# Side-chain substitutions in a nanobody against a bacterial integrase core domain protein

The target is a bacterial integrase core domain protein: MVERDFRAGGPNELWLTDITEFKLPSEEKAYLSPVIDCFDGLVVSWRIGRRPNAALANGSLEDACRTLAPGQRPVCHSDRGCHYRWPGWIGICEGNGLVRSTSRKGCSPDNSACEGFFGRLKNEFFYHRDWSGVTMESFMELLDEYIRFYNERRKKQSLGWMSPMQYRISKGLAA

The starting nanobody, numbered sequentially along its chain, is: DVQLQASGGGSVQAGGSLRLSCVASQNGVFDLYAGWYRQVPGSQRERVALIFAGETQLAGSVEGRFTISRDNAKNSIYLQMNNLKPEDSAVYYCRAFYGRFYWGQGTQVTVSS

In silico complex, binder last:
């Protein structure tokens, strides 16, 4: 099945967000909070940190909002995690004109894009490498580089074998 | 325990070419992440070229003029710099990930007009 139906609109109509963890052999954990555009799977913004806290989630959302043109008002969908119910998160959404989607039952399938992204990330980047002796600082930098690679170079069949960024350029939607 | 040895810098007239080399002390060092960075005094290091997971990237300011390549048999990466401009003058550093990130020592590139 071609995925073009839910990408028929354009960028910045529906955003998905969630937090995932990476446990290193040292027992230390890193957390990733991305904002993913359902138009093409582009990771609009992300934050990587050592704690799954409000600052991580809020920071990624604030970064995503800085990319909006005047008048763009995405629906921002998240699960029911406590981070997405706190006044800080709500304040960012309201201050930027975002529509929160956290409690709607019909939005449950929307998180599958985050799960799909996290699955590909972990299988391609994380599970097939030896992380013994790797510092958390180095891991976080390399994870950051993988997400840039994903956006800019990683080809997707659903986008006609273009990366998310190449796809937007091909449609005159990004620089 | 991993060492990166950068070389090939020098002085050149605008429009000229230089080839930088970076040699790693052991095999596999450039397999995942291999990059070239440059720094002018008073600025942060900026990345000009990267090979990551087998794919190359170039900074916009050098695209079309610079090429990064890798020779696994020699444990080396290269930066071919063509049509050099005075703005390209900087100390150039190689960088790799092999269990952690490593930097080579800098090599000076000076482009005179």

All structures here are predicted, and every binding outcome is computed from their interfaces rather than measured.

## CDR2 and the neighbouring loops

The first mutant, T56I, is predicted to weaken binding relative to the starting design. Thr56 of the nanobody's CDR2 hydrogen-bonds through its backbone to target Arg153, whereas the mutant cannot be placed reliably on the target. Isoleucine offers the same backbone groups, so this contact does not explain the loss. The starting design remains the current lead.

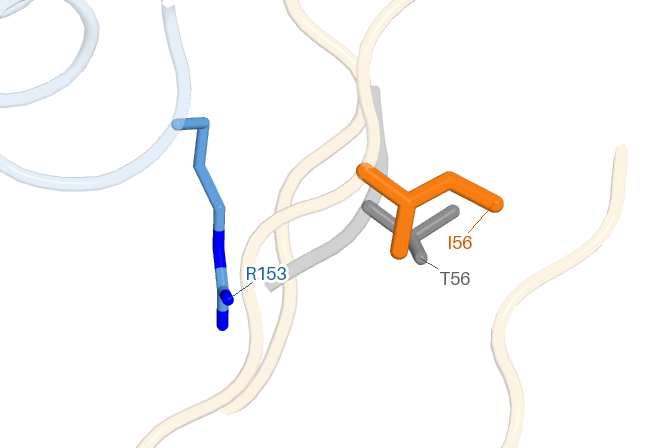
T56I beside target Arg153, with the old side chain in gray, the new one in orange and the target in blue. Throughout, dashed lines are the polar contacts of just the one model drawn; the text counts only contacts that most of the models share.

Combining L32T, F52I and F101D also underperforms in silico. In the current lead, Leu32 lies against target Arg129 and Leu142, Phe52 against target Glu145, Tyr146 and Phe149, and Phe101 against target Ser138, Glu141 and Leu142. The mutant has no dependable binding mode, plausibly because it gives up nonpolar surface in all three loops.

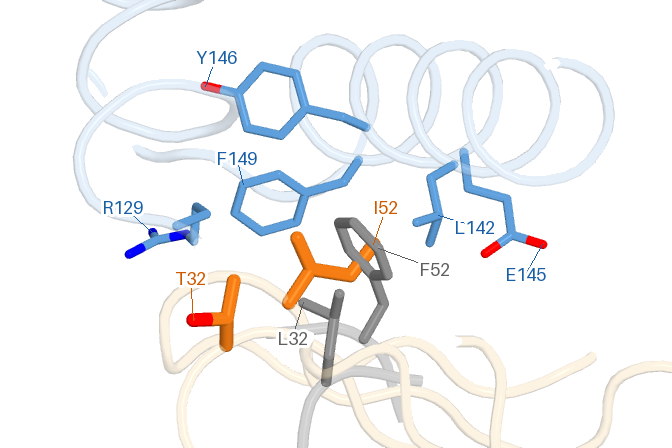
F52I and L32T with target Arg129, Leu142, Glu145, Tyr146 and Phe149.

E55D leaves predicted binding essentially unchanged. Like the glutamate it replaces, the shorter Asp55 rests against target Phe149 and Arg153, and it adds a salt bridge to that arginine. The cost of stripping water from the charges may offset their attraction. The current lead keeps Glu55.

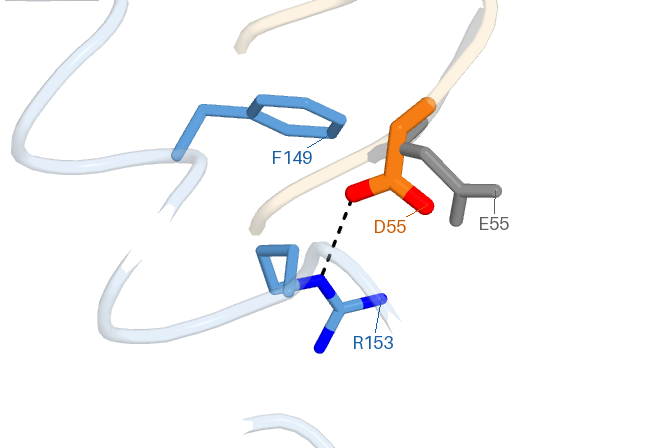
E55D with target Phe149 and Arg153.

## The CDR3 rings around target Leu142

With L50Y and F101Y, the modelled interaction gets weaker. Nanobody Leu50 originally contacts target Glu145, and nanobody Phe101 covers the target helix around Leu142. Both positions gain bulk and a hydroxyl, and the arrangement of the complex becomes uncertain. Either tyrosine could be hard to accommodate, and neither is kept.

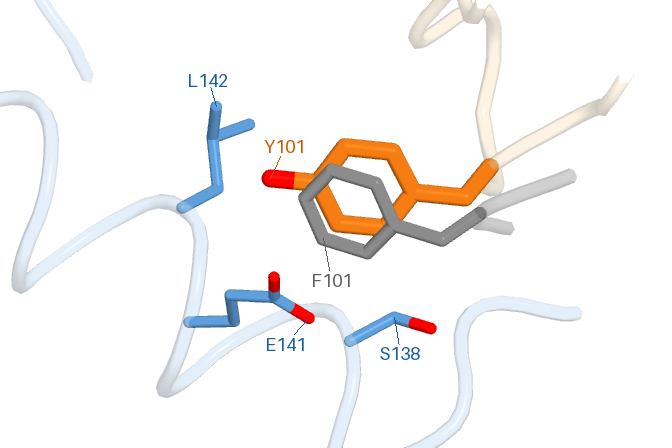
F101Y with target Ser138, Glu141 and Leu142.

The mutant carrying Y33F, F97Y and F101I is predicted to weaken binding. In the current lead, Tyr33 meets target Glu145, while Phe97 sits against target Val134 and shares target Leu142 with the ring at position 101. No trustworthy complex emerges after the substitutions. Losing the nanobody's Tyr33 hydroxyl or its flat Phe101 ring may matter, but their effects cannot be separated.

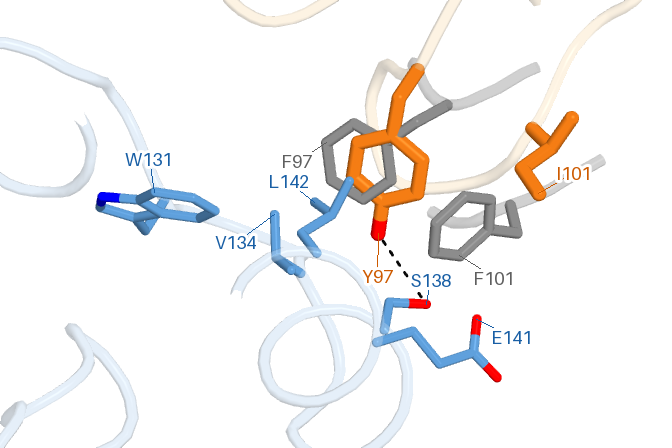
F97Y and F101I with target Trp131, Val134, Ser138, Glu141 and Leu142.

F97Y alone performs about as well in silico as the current lead, and is not adopted. The tyrosine preserves the contacts with target Val134 and Leu142 and also reaches target Trp131. A hydroxyl is thus tolerated here, which suggests that the preceding loss comes from Y33F, F101I or the combination.

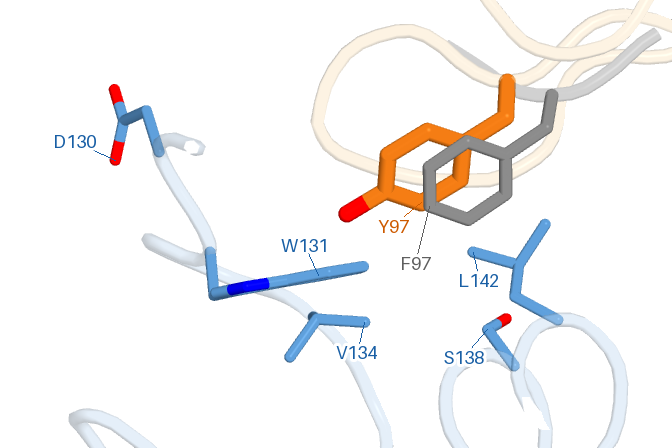
F97Y with target Asp130, Trp131, Val134, Ser138 and Leu142.

Together, L32W, Q57T and F101V weaken the modelled interaction. They put a bulky indole where the nanobody meets target Arg129 and Leu142, shorten the side chain beside target Arg153, and remove the ring over target Ser138, Glu141 and Leu142. Crowding at one site and gaps at the others are possible, although the mutant's placement is too uncertain to show either.

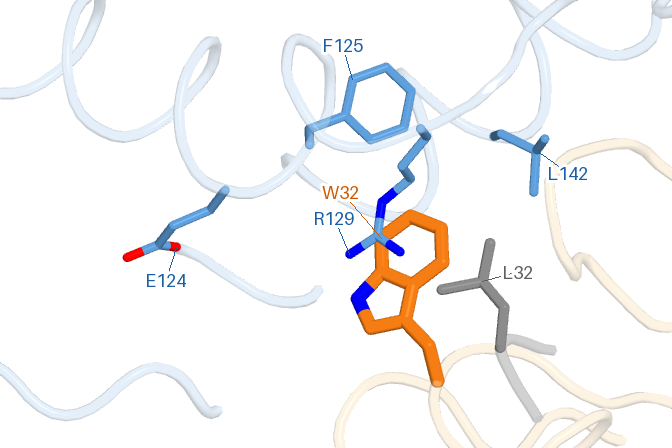
L32W with target Glu124, Phe125, Arg129 and Leu142.

The combination of L32I, G99M and F101R likewise underperforms in silico. Nanobody Gly99 only grazes target Gly133 and Val134, whereas nanobody Leu32 and Phe101 both bear on target Leu142. Introducing a charge beside that leucine might be costly even with target Glu141 nearby, but without a reliable complex this is conjecture.

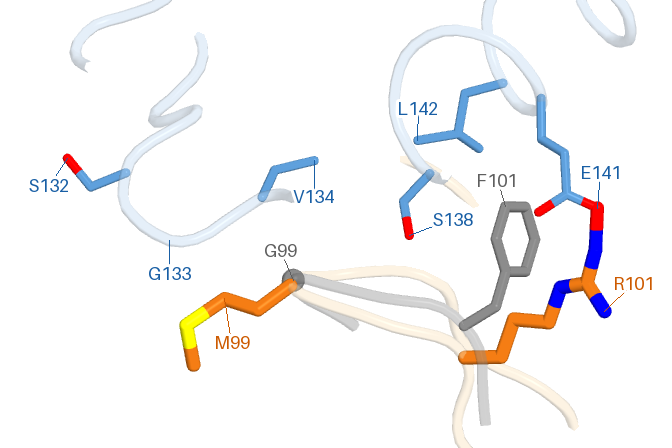
F101R and G99M with target Ser132, Gly133, Val134, Ser138, Glu141 and Leu142.

Pairing Y33I with F97Y is predicted to weaken binding. The original contacts, from position 33 to target Glu145 and from position 97 to target Val134 and Leu142, can no longer be assigned with confidence. Since F97Y alone is neutral, the likelier cause is the exchange of nanobody Tyr33 for a shorter, branched side chain. The starting design is still the current lead.

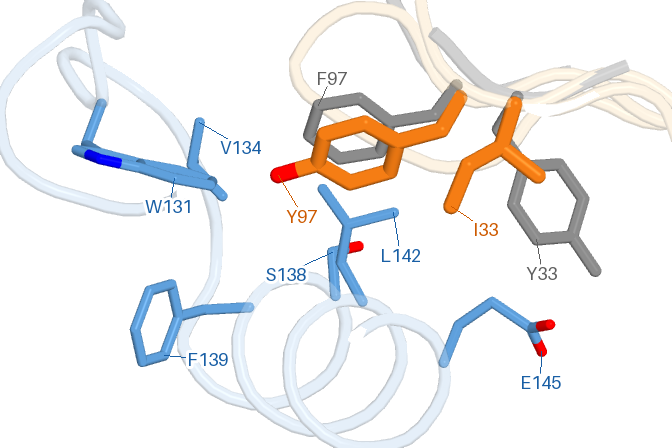
F97Y and Y33I, superimposed on the earlier design's pose, with target Trp131, Val134, Leu142 and Glu145.

## CDR2 along the target helix

With E55D, T56I and G99L, the modelled interaction gets stronger. Nanobody Asp55 again forms a salt bridge with target Arg153, and this time nanobody Ile56 retains the backbone hydrogen bond to it. In CDR3, Leu99 brushes a wider stretch of the target than glycine does, from Ser132 to Thr135 as well as Ser138, and nanobody Phe97 gains contact with that last serine.

Individually, E55D is neutral and T56I is unfavourable, so the gain may come from G99L or from cooperation among the substitutions. All three are carried forward in the current lead.

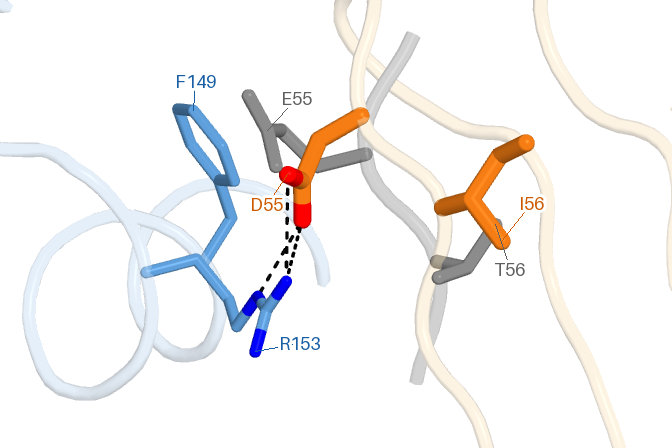
E55D and T56I with target Phe149 and Arg153.

Adding I56L, Q57F and F97E is predicted to weaken binding greatly. Positions 56 and 57 of the current lead both engage target Arg153, and its Phe97 lies against target Val134, Ser138 and Leu142. The mutant lacks a well-defined binding mode. A carboxylate would suit that largely nonpolar patch poorly, though the CDR2 substitutions may also contribute.

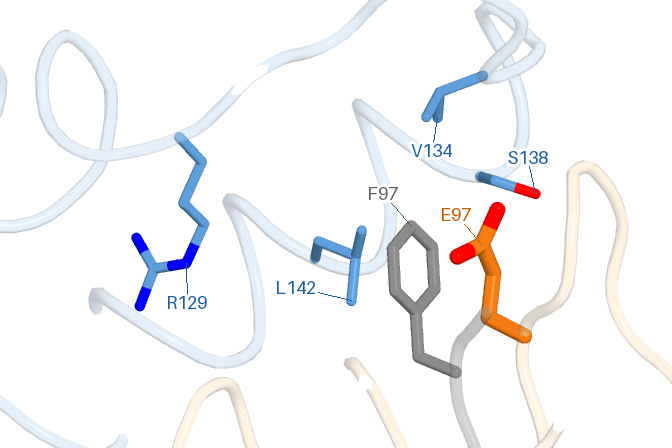
F97E with target Arg129, Val134, Ser138 and Leu142.

F52L outperforms the current lead in silico by a wide margin. The leucine stays against target Tyr146 and Phe149 but withdraws from target Leu142 and Glu145. That glutamate now accepts hydrogen bonds from nanobody Tyr33 and Tyr37, while nanobody Leu32 reaches target Trp131. In exchange, nanobody Ala53 leaves target Phe149, and target Arg153 loses its packing with nanobody Asp55 and its hydrogen bond to the Ile56 backbone.

The benefit plausibly lies in this resettling of the interface, particularly around target Glu145, more than in side-chain size as such. The mutant becomes the current lead.

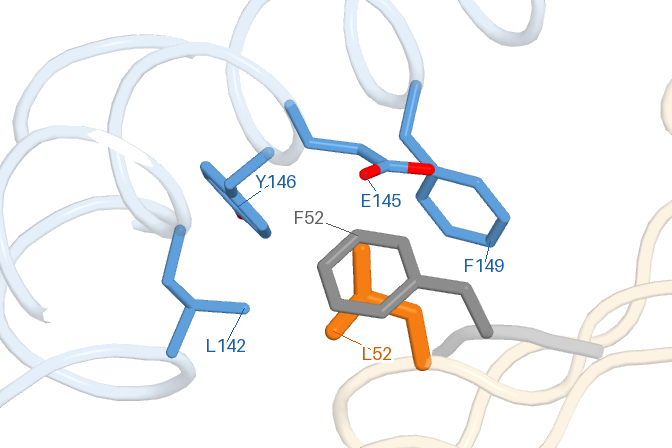
F52L with target Leu142, Glu145, Tyr146 and Phe149.

## Nanobody position 97 and CDR1

F97H makes the modelled interaction much weaker. The histidine still touches target Val134 and Leu142 and replaces packing against target Ser138 with a hydrogen bond, while nanobody Leu99 gains a backbone hydrogen bond to target Thr135. These contacts alone do not account for the decline. The smaller, more polar ring may simply be a poorer partner for valine and leucine.

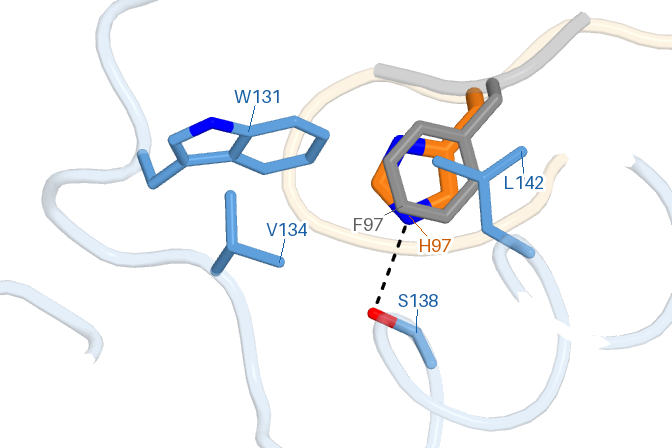
F97H with target Trp131, Val134, Ser138 and Leu142.

A mutant with Y33S, L52I and F97M underperforms severely in silico. It removes the tyrosine that bonds to target Glu145, moves the side-chain branch beside target Tyr146 and Phe149, and substitutes a flexible chain for the ring by target Val134 and Leu142. Its position on the target is unresolved, and any of these changes could be responsible.

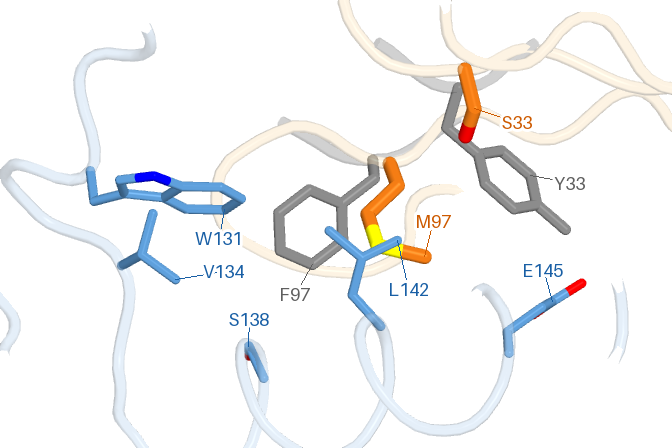
F97M and Y33S, superimposed on the earlier design's pose, with target Val134, Ser138, Leu142 and Glu145.

L32V, Y33G and A53Q are together predicted to weaken binding sharply. In the current lead, Leu32 contacts target Arg129 and Trp131, Tyr33 bonds to target Glu145, and Ala53 just skims target Glu124, Arg129 and Tyr146. No reliable complex results, perhaps because CDR1 loses reach or because glutamine needs more room than alanine.

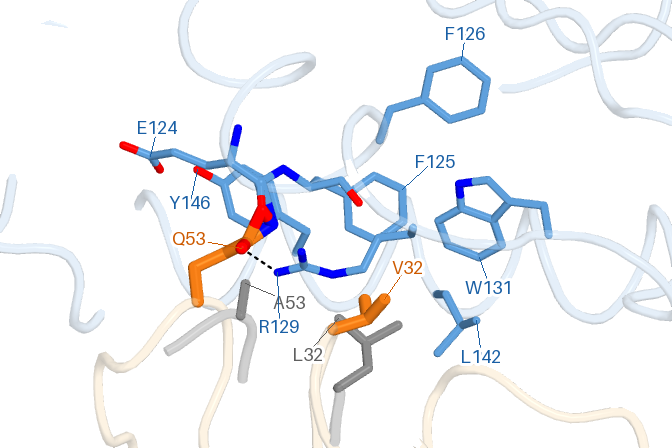
L32V and A53Q with target Glu124, Arg129, Trp131, Leu142 and Tyr146.

With L32M, Y33Q and I56Q, the modelled interaction again gets much weaker. Nanobody Ile56 has only glancing contact with target Phe149, so the more engaged CDR1 positions are the likelier cause. Glutamine could in principle bond to target Glu145, but it lacks tyrosine's rigid ring. The mutant's uncertain placement leaves this explanation open, and the current lead stands.

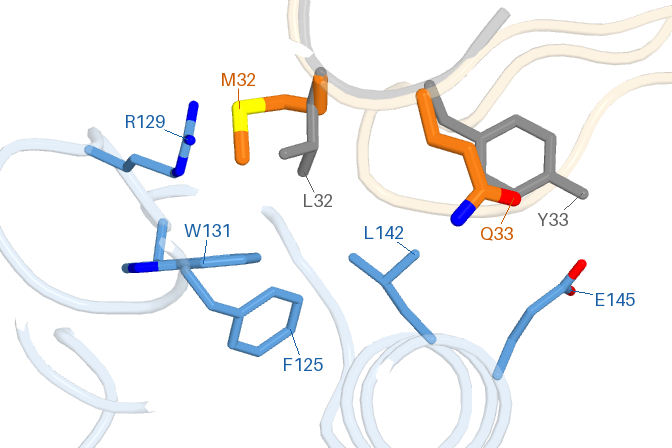
L32M and Y33Q, superimposed on the earlier design's pose, with target Arg129, Trp131, Leu142 and Glu145.

F97W falls far below the current lead in silico. The indole contacts target Trp131, Val134 and Leu142 and hydrogen-bonds to target Ser138, but CDR2 loosens. Nanobody Leu50 no longer touches target Phe149, nanobody Gln57 loses its hydrogen bond to that residue's backbone, and nanobody Asp55 loses its salt bridge to target Arg153. The larger ring may fit only by shifting the whole nanobody, and Phe97 is retained.

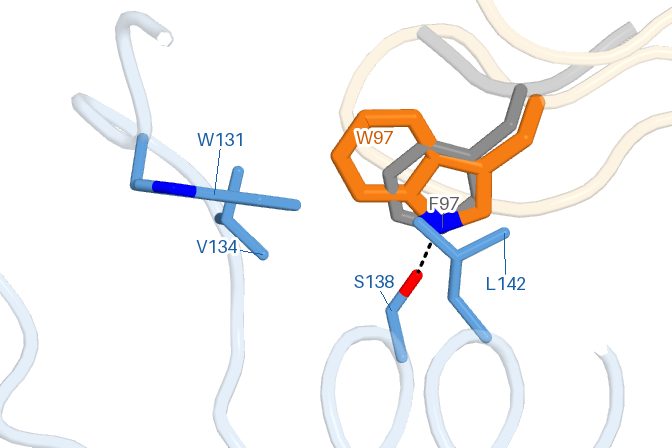
F97W with target Trp131, Val134, Ser138 and Leu142.

## CDR2 around target Phe149

L52W with Q57S is predicted to strengthen binding. The tryptophan keeps leucine's contacts with target Tyr146 and Phe149 and extends to target Phe125, Leu142 and Glu145. The serine stays beside target Phe149 but trades glutamine's hydrogen bond to that backbone for one to target Glu152. Elsewhere, the backbone of nanobody Leu58 bonds to target Lys156, nanobody Phe101 reaches target Glu145, and nanobody Asp55 is no longer close to the like charge of target Glu124.

These gains appear to outweigh the loss of contact between nanobody Leu32 and target Trp131, and between nanobody Phe97 and target Val134. A broad indole plausibly suits this aromatic patch, although neither substitution is tested alone. Both are kept.

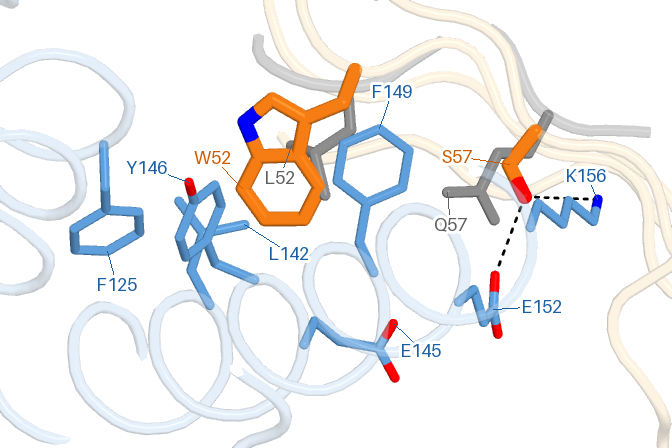
L52W and Q57S with target Phe125, Leu142, Glu145, Tyr146, Phe149, Glu152 and Lys156.

## The interface as a whole

The best design carries F52W, E55D, T56I, Q57S and G99L, has a confidently predicted interface, and far outperforms the starting nanobody in silico. Its sequence is: DVQLQASGGGSVQAGGSLRLSCVASQNGVFDLYAGWYRQVPGSQRERVALIWAGDISLAGSVEGRFTISRDNAKNSIYLQMNNLKPEDSAVYYCRAFYLRFYWGQGTQVTVSS

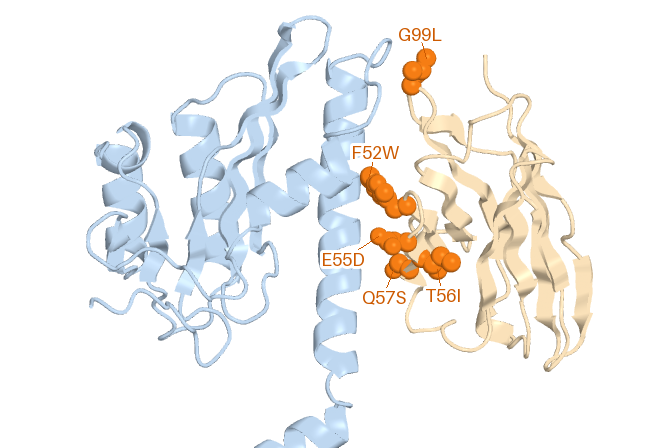
The final complex, with the target in pale blue, the nanobody in pale orange and the side chains that differ from the start as orange spheres.

The predictions favour a binder that covers target Leu142, Tyr146 and Phe149 with hydrophobic side chains. At nanobody position 52, leucine improves on phenylalanine, and tryptophan paired with Ser57 does better still. Position 97 suits phenylalanine, with tyrosine tolerated in the starting background. Nanobody Leu32, Tyr33, Leu50 and Phe101 seem worth preserving, although they are only ever replaced alongside other residues.

Around this core, the favoured design supplies partners for the target's charges. Target Glu145 pairs with nanobody Tyr33, Arg47 and Arg95, target Glu152 with nanobody Arg47 and Ser57, and target Lys156 with the backbone of nanobody Leu58. Target Arg153 pairs with nanobody Asp55, which shows a computed benefit only together with Ile56 and Leu99.

The predictions argue most directly against histidine or tryptophan at nanobody position 97, where an added hydrogen bond does not make up for the change of ring, and against T56I on its own. More tentatively, they disfavour a charge at position 97 or 101, isoleucine at position 52, and removal of the tyrosine at position 33.